Design review of a nanobody against a DUF1905 domain-containing protein

The surface this nanobody covers, on a DUF1905 domain-containing protein from Actinomycetes, is a patch of strands and loops with exposed aromatic rings and several basic side chains. Every structure and binding outcome described here is computed rather than measured.

Target sequence: MRFTFTNELWRWAARRELWTFVTLSPEADDQIVAMVGDMTNGWGSIRVDARVGQTSFRTSIFPAGDQGAYVLPVKRAVRDAEGLELGVRVTAEIVLVDF

Starting nanobody: EVQLVESGGGLVQPGGSLRLSCAASGFTISDYFMSWVRQAPGKGLEWIGTIYEPDVIRYNPSLKSLVTISRDNSKNTLYLQMNSLRAEDTATYYCAAISLATVADASREYDYWGQGTTVTVSS

Modelled complex:
């Protein structure tokens, strides 16, 4: 099952290295919670195949966003390939790997 | 050598409170996401919560009102405070660590696990 959402690219301020994320939309977050329930990886993460623009990558989403929303890591290679800067709105498509 | 050692488990009456500790050695806990996970007898693993940075803690919604996670970086120790304990909270409680890099690489497993400490809630 495929989920699509758009949100701003933000940085994890507590880290010295630049780690950036896109928080899932409330709609995508709700759909994923309903689908997976309490079958997460034991730290609340879910493995996904993601696409941003023309770039596909595998990562995990985890509930570090506002109100416990899932967040999608967008690594430097993806940012560079798609020309992304902090604060831009990013549209991502994700597919849950283990479901 | 990396070690996570949980302590503070034992027998407690329903309605009681308990504080578990997880002492880490061989790595610095502030460099990792730190979690508490429990396993009741005959059940699967249940995620309790994760501390992602000093001010970012997320809990399993079913348990949020009963538990508080904290850490003391100067002692390299993670804590779980549990209140209003019920028989269904009887379980082995584990602390576990995973780095952001490992999460972002789509790992299925924590980098490190403790051996667990057992909590029994019984009258």
């Amino acid at each position: 099952m495929r989920f699509t959402f758009t949100n701003e690219l933000w940085r994890w301020a507590a880290r010295r290295e630049l780690w950036t994320f896109v928080t899932l939309s409330p709609e995508a977050d709700d759909q994923i919670v309903a689908m997976v329930g309490d079958m997460t990886n034991g730290w609340g993460s879910i493995r996904v195949d993601a696409r941003v623009g023309q770039t596909s990558f595998r990562t995990s989403i985890f509930p570090a966003g506002d109100q416990g929303a899932y967040v999608l890591p967008v690594k430097r290679a993806v940012r560079d390939a798609e020309g992304l800067e902090l604060g831009v709105r990013v549209t991502a498509e994700i597919v849950l790997v283990d479901f | 050598e990396v070690q996570l050692v949980e302590s503070g488990g034992g027998l407690v009456q329903p309605g009681g409170s308990l504080r578990l500790s997880c002492a880490a050695s061989g790595f610095t806990i502030s460099d990792y996401f730190m979690s508490w996970v429990r396993q009741a007898p005959g059940k699967g693993l249940e995620w309790i919560g994760t501390i992602y940075e000093p001010d970012v803690i997320r809990y399993n919604p079913s348990l949020k009102s009963l538990v508080t996670i904290s850490r003391d970086n100067s002692k390299n120790t993670l804590y779980l405070q549990m209140n209003s304990l019920r028989a269904e909270d009887t379980a082995t409680y584990y602390c576990a660590a995973i780095s952001l890099a490992t999460v972002a690489d789509a790992s299925r497993e924590y980098d490190y696990w403790g051996q667990g400490t057992t909590v029994t809630v019984s009258s």

Numbering is sequential along each chain, with no antibody scheme, and residues belong to the binder unless marked as the target's. At the start, CDR1 and CDR2 lie against target W12, R15, F62 and P63, while framework W47 covers the loop around target W43. CDR3 reaches across target W19, F21 and F62, and its D105 forms a salt bridge with target K75. This design is the first running best.

1. The first mutant is E53Q+V103I. E53 touches and hydrogen-bonds to target W12, while V103 lies against target W43 and F62 and makes a backbone hydrogen bond to target S60. In silico, the pair should raise affinity, and it becomes the running best. Q53 stays on target W12 without the hydrogen bond, I103 keeps target S60 and F62 but leaves W43, and L100 gains target R15. The larger isoleucine may fit better, though neither replacement is tested alone.

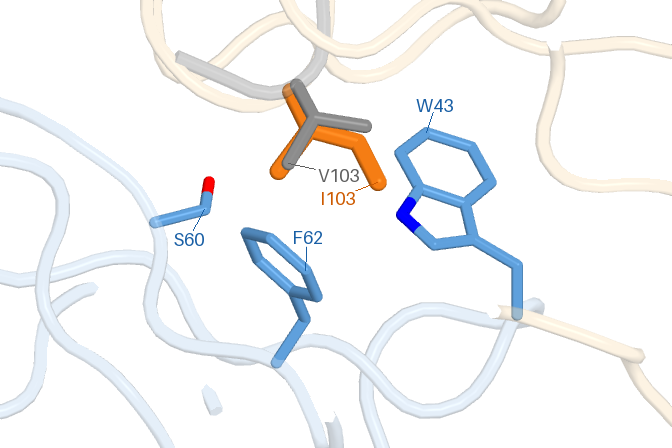
V103I beside target W43, S60 and F62, with the old side chain gray, the new one orange and target residues blue. These views use one predicted model apiece and draw its polar contacts as dashes; the text counts only contacts that most of the models share.

2. A106E+Y110H changes an alanine that rests on target R47, R58 and T59, and a tyrosine that covers target W43 and hydrogen-bonds to the backbone of target G42. Provided both replacements are present, the binder's hold is predicted to loosen greatly, so the running best stands. The pose shifts, E106 touches target R47 without the former backbone hydrogen bond, and H110 only grazes target R15 and E17. Crowding at 106 and lost cover for target W43 are both plausible causes.

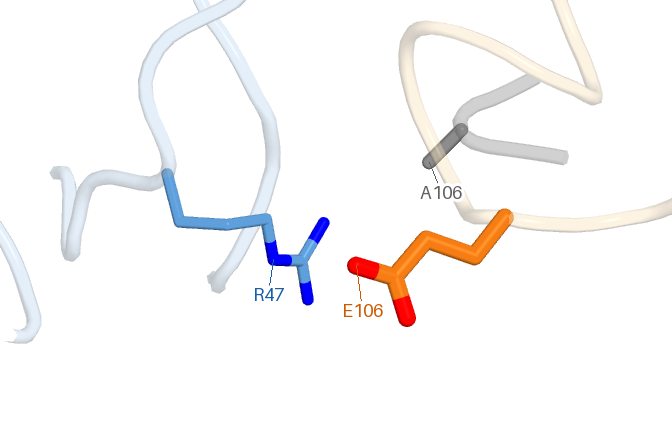
A106E near target R47, with the old binder laid onto the new pose.

3. A106F+Y110D revisits the same alanine beside target R47 and tyrosine on target W43. Should these replacements be made, recognition is expected to deteriorate, and neither is kept. F106 retains only a packing contact with target R47, and D110 sits near the like charge of target E17. Bulk at 106 and repulsion at 110 may outweigh the contacts that S35 and V37 gain with target W43.

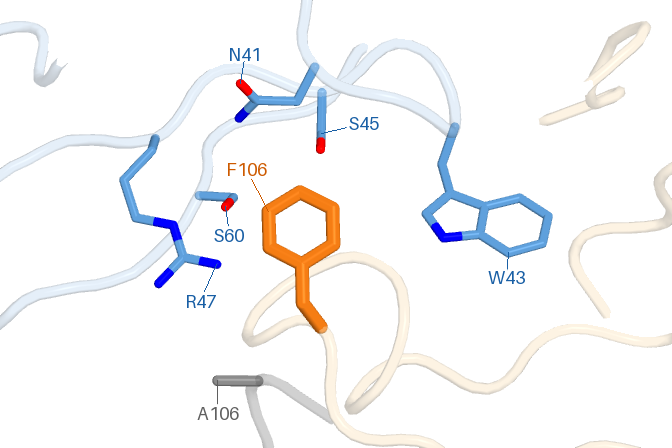
A106F among target W43, R47 and S60, with the old binder overlaid on the new pose.

4. In D31E+V56Q, the outgoing aspartate hydrogen-bonds through its backbone to target R15, and the valine touches target P63. Predicted affinity class for this mutant: essentially unaltered, leaving the running best in place. E31 keeps the bond, as one might expect of a backbone contact. Q56 hydrogen-bonds to the backbone of target G68, while Y110 loses its bond to target G42, so gains and losses may cancel.

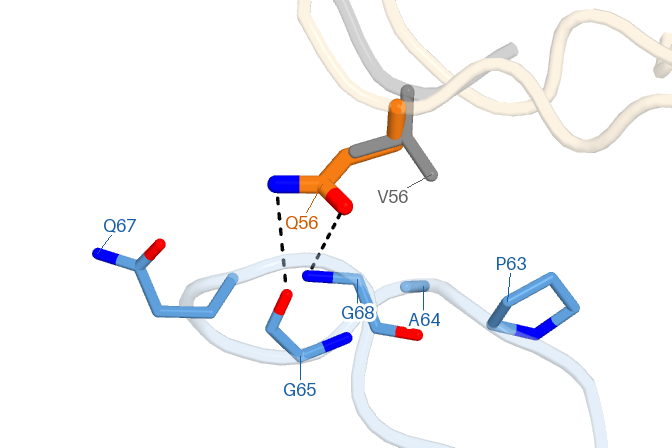
V56Q with target P63, A64, G65, Q67 and G68.

5. Y32E+L100G replaces a tyrosine that just brushes target R15 and a leucine nestled among target R15, W19, F21 and F62. In silico, this should lower affinity sharply, and the mutant is dropped. The binder cannot be placed reliably, so there are no new contacts to interpret. Removing the leucine from its aromatic pocket seems the likelier cause, although Y32E may contribute.

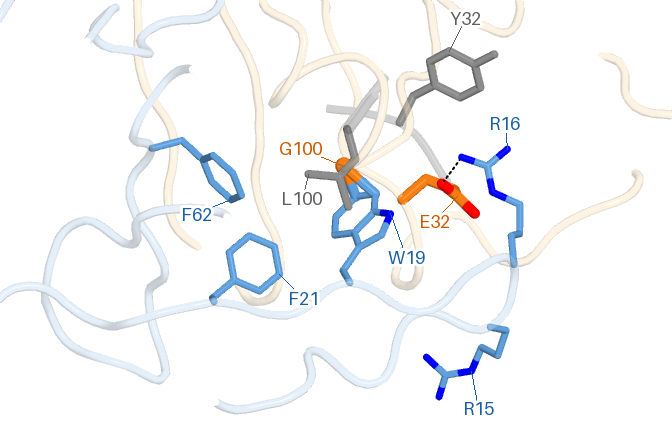
L100G and Y32E with target R15, W19, F21 and F62.

6. F33L+A106S alters the ring lying on target W12 and F62 and the alanine against target R47, R58 and T59. With both present, the modelled hold loosens, and the running best stays. L33 keeps both partners and adds target W43, while S106 trades the backbone bond to target R47 for a bond to the backbone of target T59. Elsewhere, W47 leaves target G44 and T50 loses its bond to the backbone of target W43, suggesting a poorer seat on that loop.

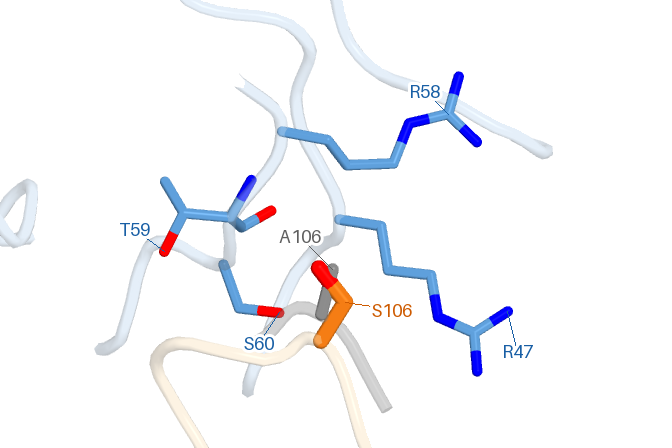
A106S beside target R47, R58, T59 and S60.

7. Q53D+A106G+E109K changes the glutamine on target W12, the alanine beside target R47 and a glutamate at the fringe of target W43. Should all three be made, recognition is predicted to improve, and they are carried forward. D53 adds a salt bridge to target R15 and a backbone bond to target G65, which P54 and V56 now touch. G106 keeps only the backbone bond to target R47, and K109 remains peripheral. Closer CDR2 contact may outweigh losses such as the salt bridge from R108 to target D98.

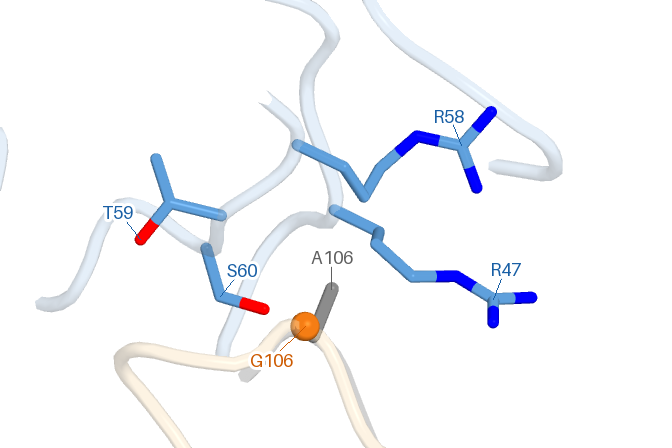
A106G beside target R47, R58, T59 and S60.

8. Y32K+R58I+R108G replaces the tyrosine skimming target R15, the arginine on target G44 and P63, and the arginine on target W43 and R47. Computed affinity class: compromised, so none is adopted. K32 has no lasting contact, I58 keeps only target P63, and G108 scarcely reaches target R47. Y52 also loses its hydrogen bonds to the target backbone. The lost contacts apparently cost more than is saved by removing a positive charge near target R47.

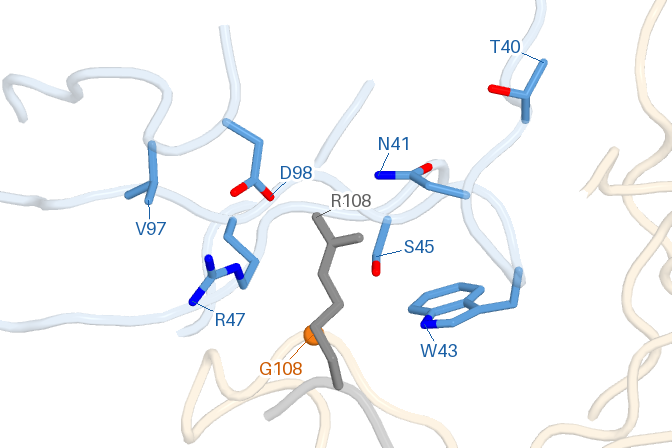
R108G with target N41, W43, R47 and D98.

9. Y52H+D53N+R58K reworks CDR2. Y52 touches target F62 and P63 and bonds to the backbone of target W43 and S45, D53 pairs with target R15, and binder R58 lies on target G44 and P63. In silico, the trio should lower affinity severely, and it is set aside. H52 moves toward target W12 and A64, N53 lacks the salt bridge, and K58 pairs with target D29. P54 and V56 leave target G65, suggesting that the new contacts come at the expense of the loop's fit.

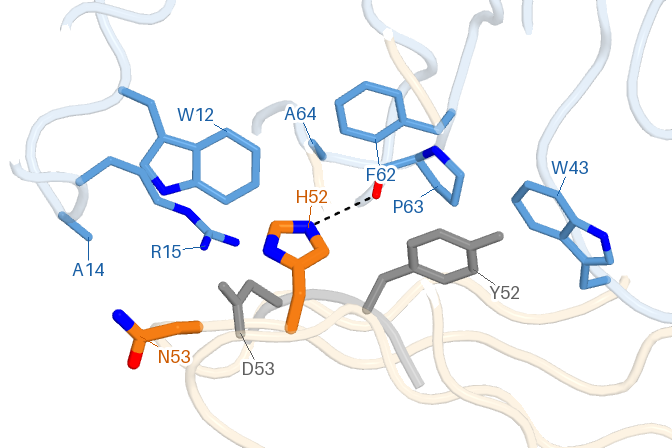
Y52H and D53N with target W12, R15, F62, P63 and A64.

10. Y52F+D53Q+Y110V removes the hydroxyl from the tyrosine bonded to target W43 and S45, neutralizes the partner of target R15, and shrinks a residue covering target W43. Provided all three are present, the hold is expected to tighten, making this the running best. F52 lies on target G44, F62 and P63, Q53 hydrogen-bonds to target R15, and V110 still touches target W43. That tryptophan also gains contact with V37 and a bond from T50 to its backbone, so the smaller side chains may let it settle deeper.

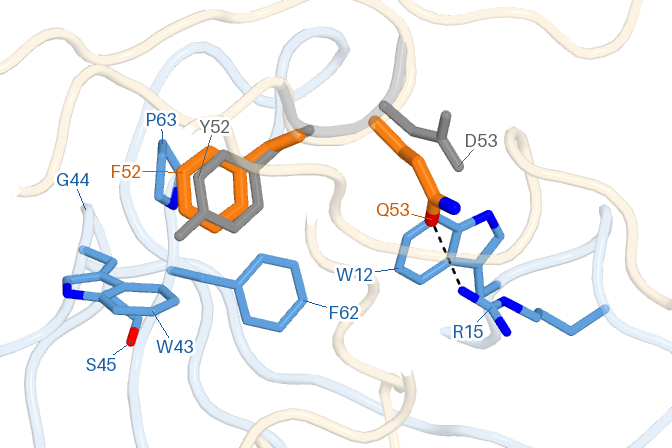
Y52F and D53Q with target W12, R15, G44, F62 and P63.

11. P54E+V56Q changes the proline against target D66 and the valine along target P63, A64 and G65. Should the pair be made, predicted recognition continues much as before, and the running best is retained. E54 finds no stable partner, Q56 covers the same stretch as valine, and Q53 loses its bond to target R15. This edge of the interface appears to tolerate polar side chains.

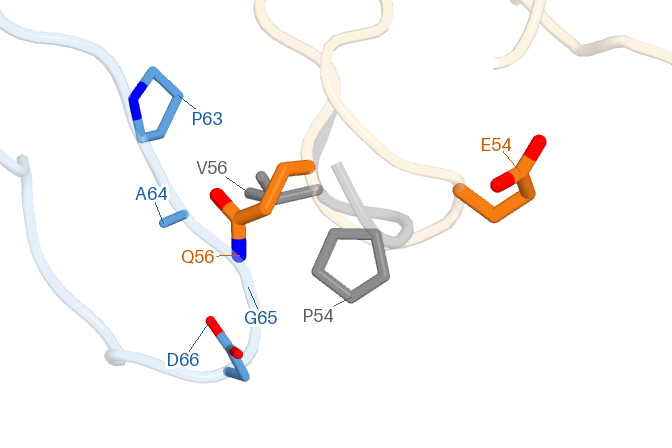
V56Q and P54E along target P63, A64, G65 and D66.

12. Q53E+I57T+I103V involves the glutamine on target W12 and R15, an isoleucine without a regular target partner, and the isoleucine on target S60 and F62. Modelled affinity class: about unaltered, so the mutant is not taken up. E53 forms a salt bridge with target R15, T57 stays out of contact, and V103 preserves the backbone bonds to target S60. The salt bridge may add little, or lost packing at 103 and between W113 and target W43 may offset it.

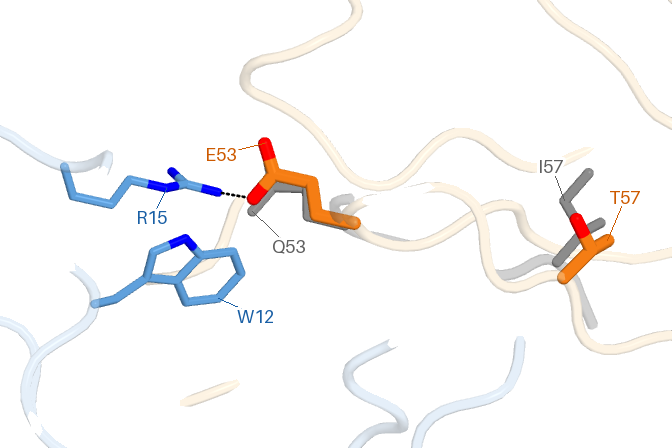
Q53E and I57T with target W12 and R15.

13. F52Y+Q53W modifies the ring on target G44, F62 and P63 and the glutamine on target W12 and R15. In silico, it should not appreciably alter affinity, and the running best stands. Y52 regains its bonds to the backbone of target W43 and S45, and W53 lies against target W12 and R15. However, F33 and L100 both leave target W12, so the new tryptophan may simply take over surface that was already covered.

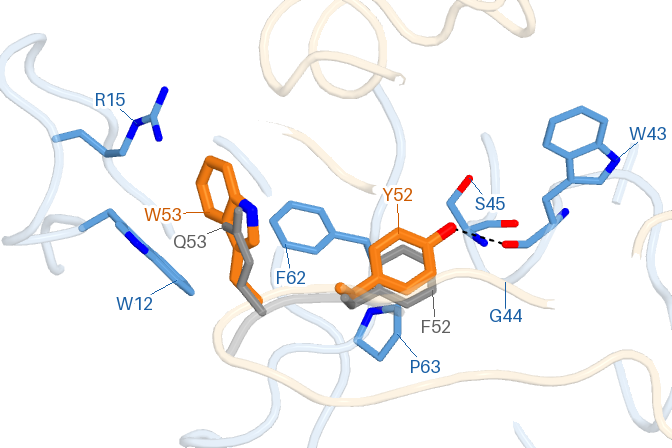
F52Y and Q53W with target W12, R15, W43, S45 and F62.

14. F33Y+V56Y+L100N replaces the ring on target W12 and F62, the valine along target P63 to G65, and the leucine amid target W12, R15, W19, F21 and F62. With these present, the computed hold loosens drastically, and they are discarded. N100 reaches only target W19, Y33 loses target W12, and Y56 loses target A64. A101 and A104 also shed contacts. A short polar amide probably suits the aromatic pocket poorly, consistent with the glycine mutant, though the tyrosines may share the blame.

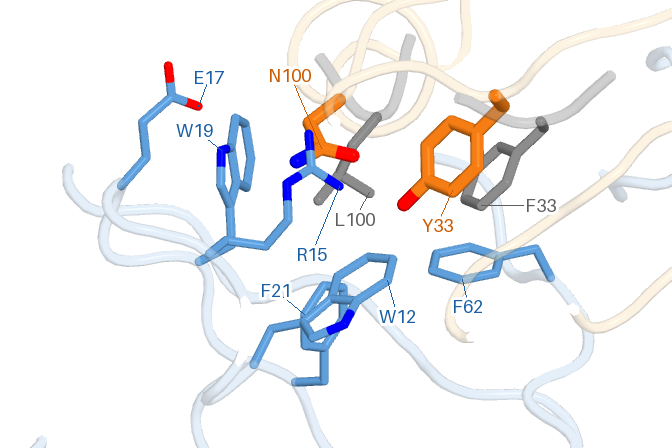
L100N and F33Y with target W12, W19, F21 and F62.

15. V56F+L100Y+I103H puts rings in place of the valine along target P63 to G65, the pocket leucine and the isoleucine bonded to target S60. Should these be made, recognition is predicted to deteriorate greatly, so the running best remains. F56 keeps only target P63, and Y100 hydrogen-bonds to target R15 but misses target F21. H103 makes no sustained contact, and A104 loses target W19 and T59. The rings may be too bulky for CDR3 to lie along the target strand.

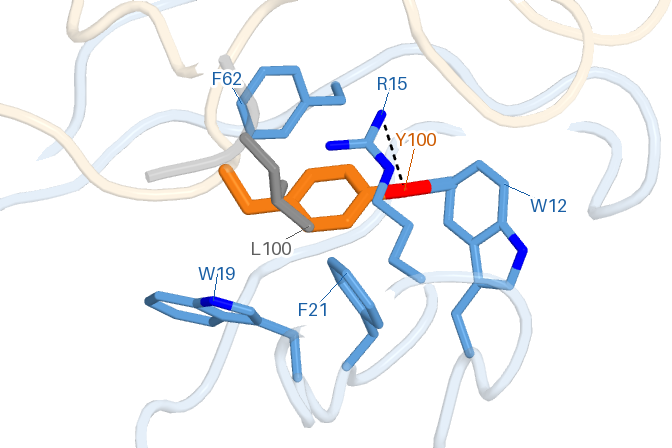
L100Y among target W12, R15, W19, F21 and F62.

16. F52W+Q53E+V110Y changes the ring on target G44, F62 and P63, the glutamine bonded to target R15 and the valine on target W43. Predicted affinity class: heavily compromised, and nothing is carried forward. W52 sits on target W12 and A64 instead, and E53 touches only target W12. Y110 hardly meets target W43, which V37 also leaves. Since E53 and Y110 both occur in earlier running bests, an oversized ring at 52 is the leading suspect.

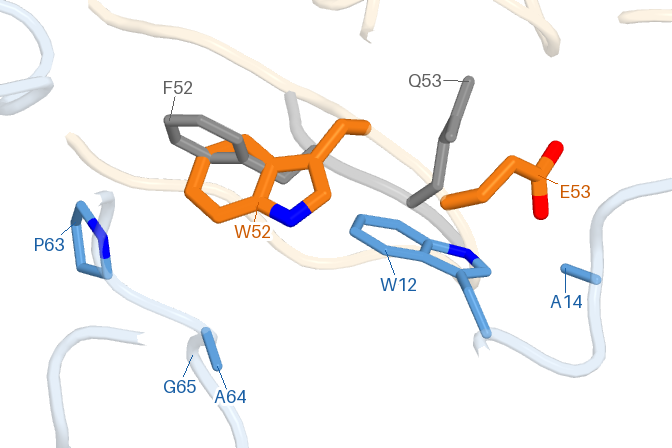
F52W and Q53E near target W12, P63 and A64, with the old binder superposed on the new pose.

17. Q53V+I103F replaces the glutamine on target W12 and R15 and the isoleucine on target S60 and F62. In silico, the pair should lower affinity, and it is not kept. V53 touches target W12, but its side chain cannot hydrogen-bond to target R15. F103 stays on target S60 and F62 and adds S45, yet loses the backbone-to-backbone bond with target S60. Those missing bonds, along with contacts lost by F33, P54 and V56, may explain the decline.

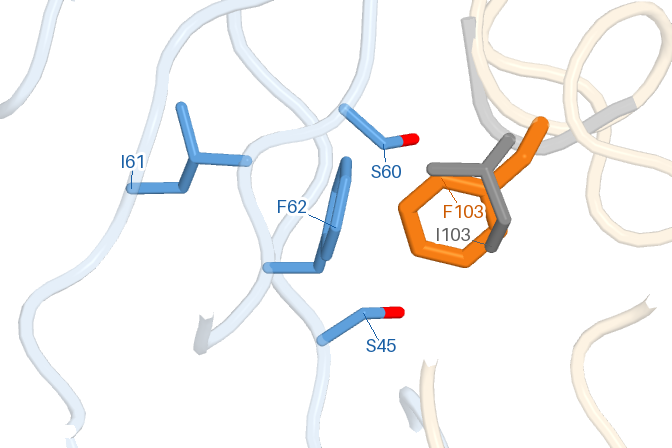
I103F with target S45, S60, I61 and F62.

The best design overall is mutant 10, which differs from the start by Y52F+E53Q+V103I+A106G+E109K+Y110V. It is predicted to bind far better than the starting nanobody, and its interface is modelled with confidence.

Final nanobody: EVQLVESGGGLVQPGGSLRLSCAASGFTISDYFMSWVRQAPGKGLEWIGTIFQPDVIRYNPSLKSLVTISRDNSKNTLYLQMNSLRAEDTATYYCAAISLATIADGSRKVDYWGQGTTVTVSS

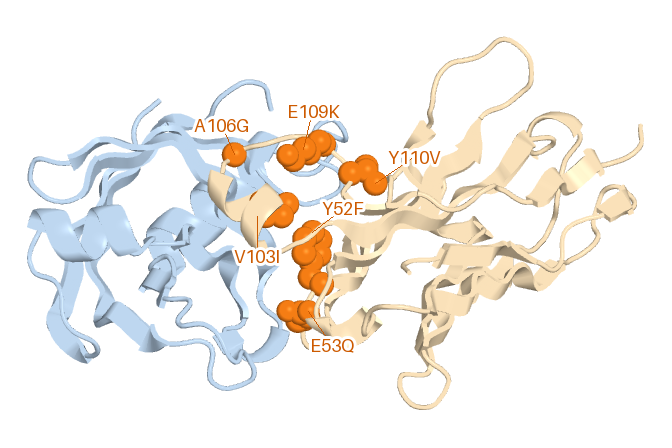
The whole final complex, with the target pale blue, the binder pale orange and side chains that differ from the start as orange spheres.

The predictions favor hydrophobic side chains of moderate size against this target's aromatic surface, although every preference is inferred from combined replacements. Leucine at 100 fills the pocket of target W19, F21 and F62, and phenylalanine at 33 spans target W12 and F62. Phenylalanine or tyrosine suits 52, while valine at 110 joins V37, W47 and I98 around target W43. CDR3 does best when its backbone bonds to target R47, T59 and S60 survive, with isoleucine or valine at 103 and glycine or alanine at 106. The favored designs also retain the binder's arginines at 58 and 108 and the salt bridge from D105, which is never varied, to target K75.

Positions 53, 54 and 56 appear more forgiving, and an added salt bridge or hydrogen bond there does not reliably raise predicted affinity. The predictions disfavor combinations that put glycine, asparagine or tyrosine at 100, histidine or tryptophan at 52, a ring at 103, anything larger than alanine at 106, or histidine or aspartate at 110.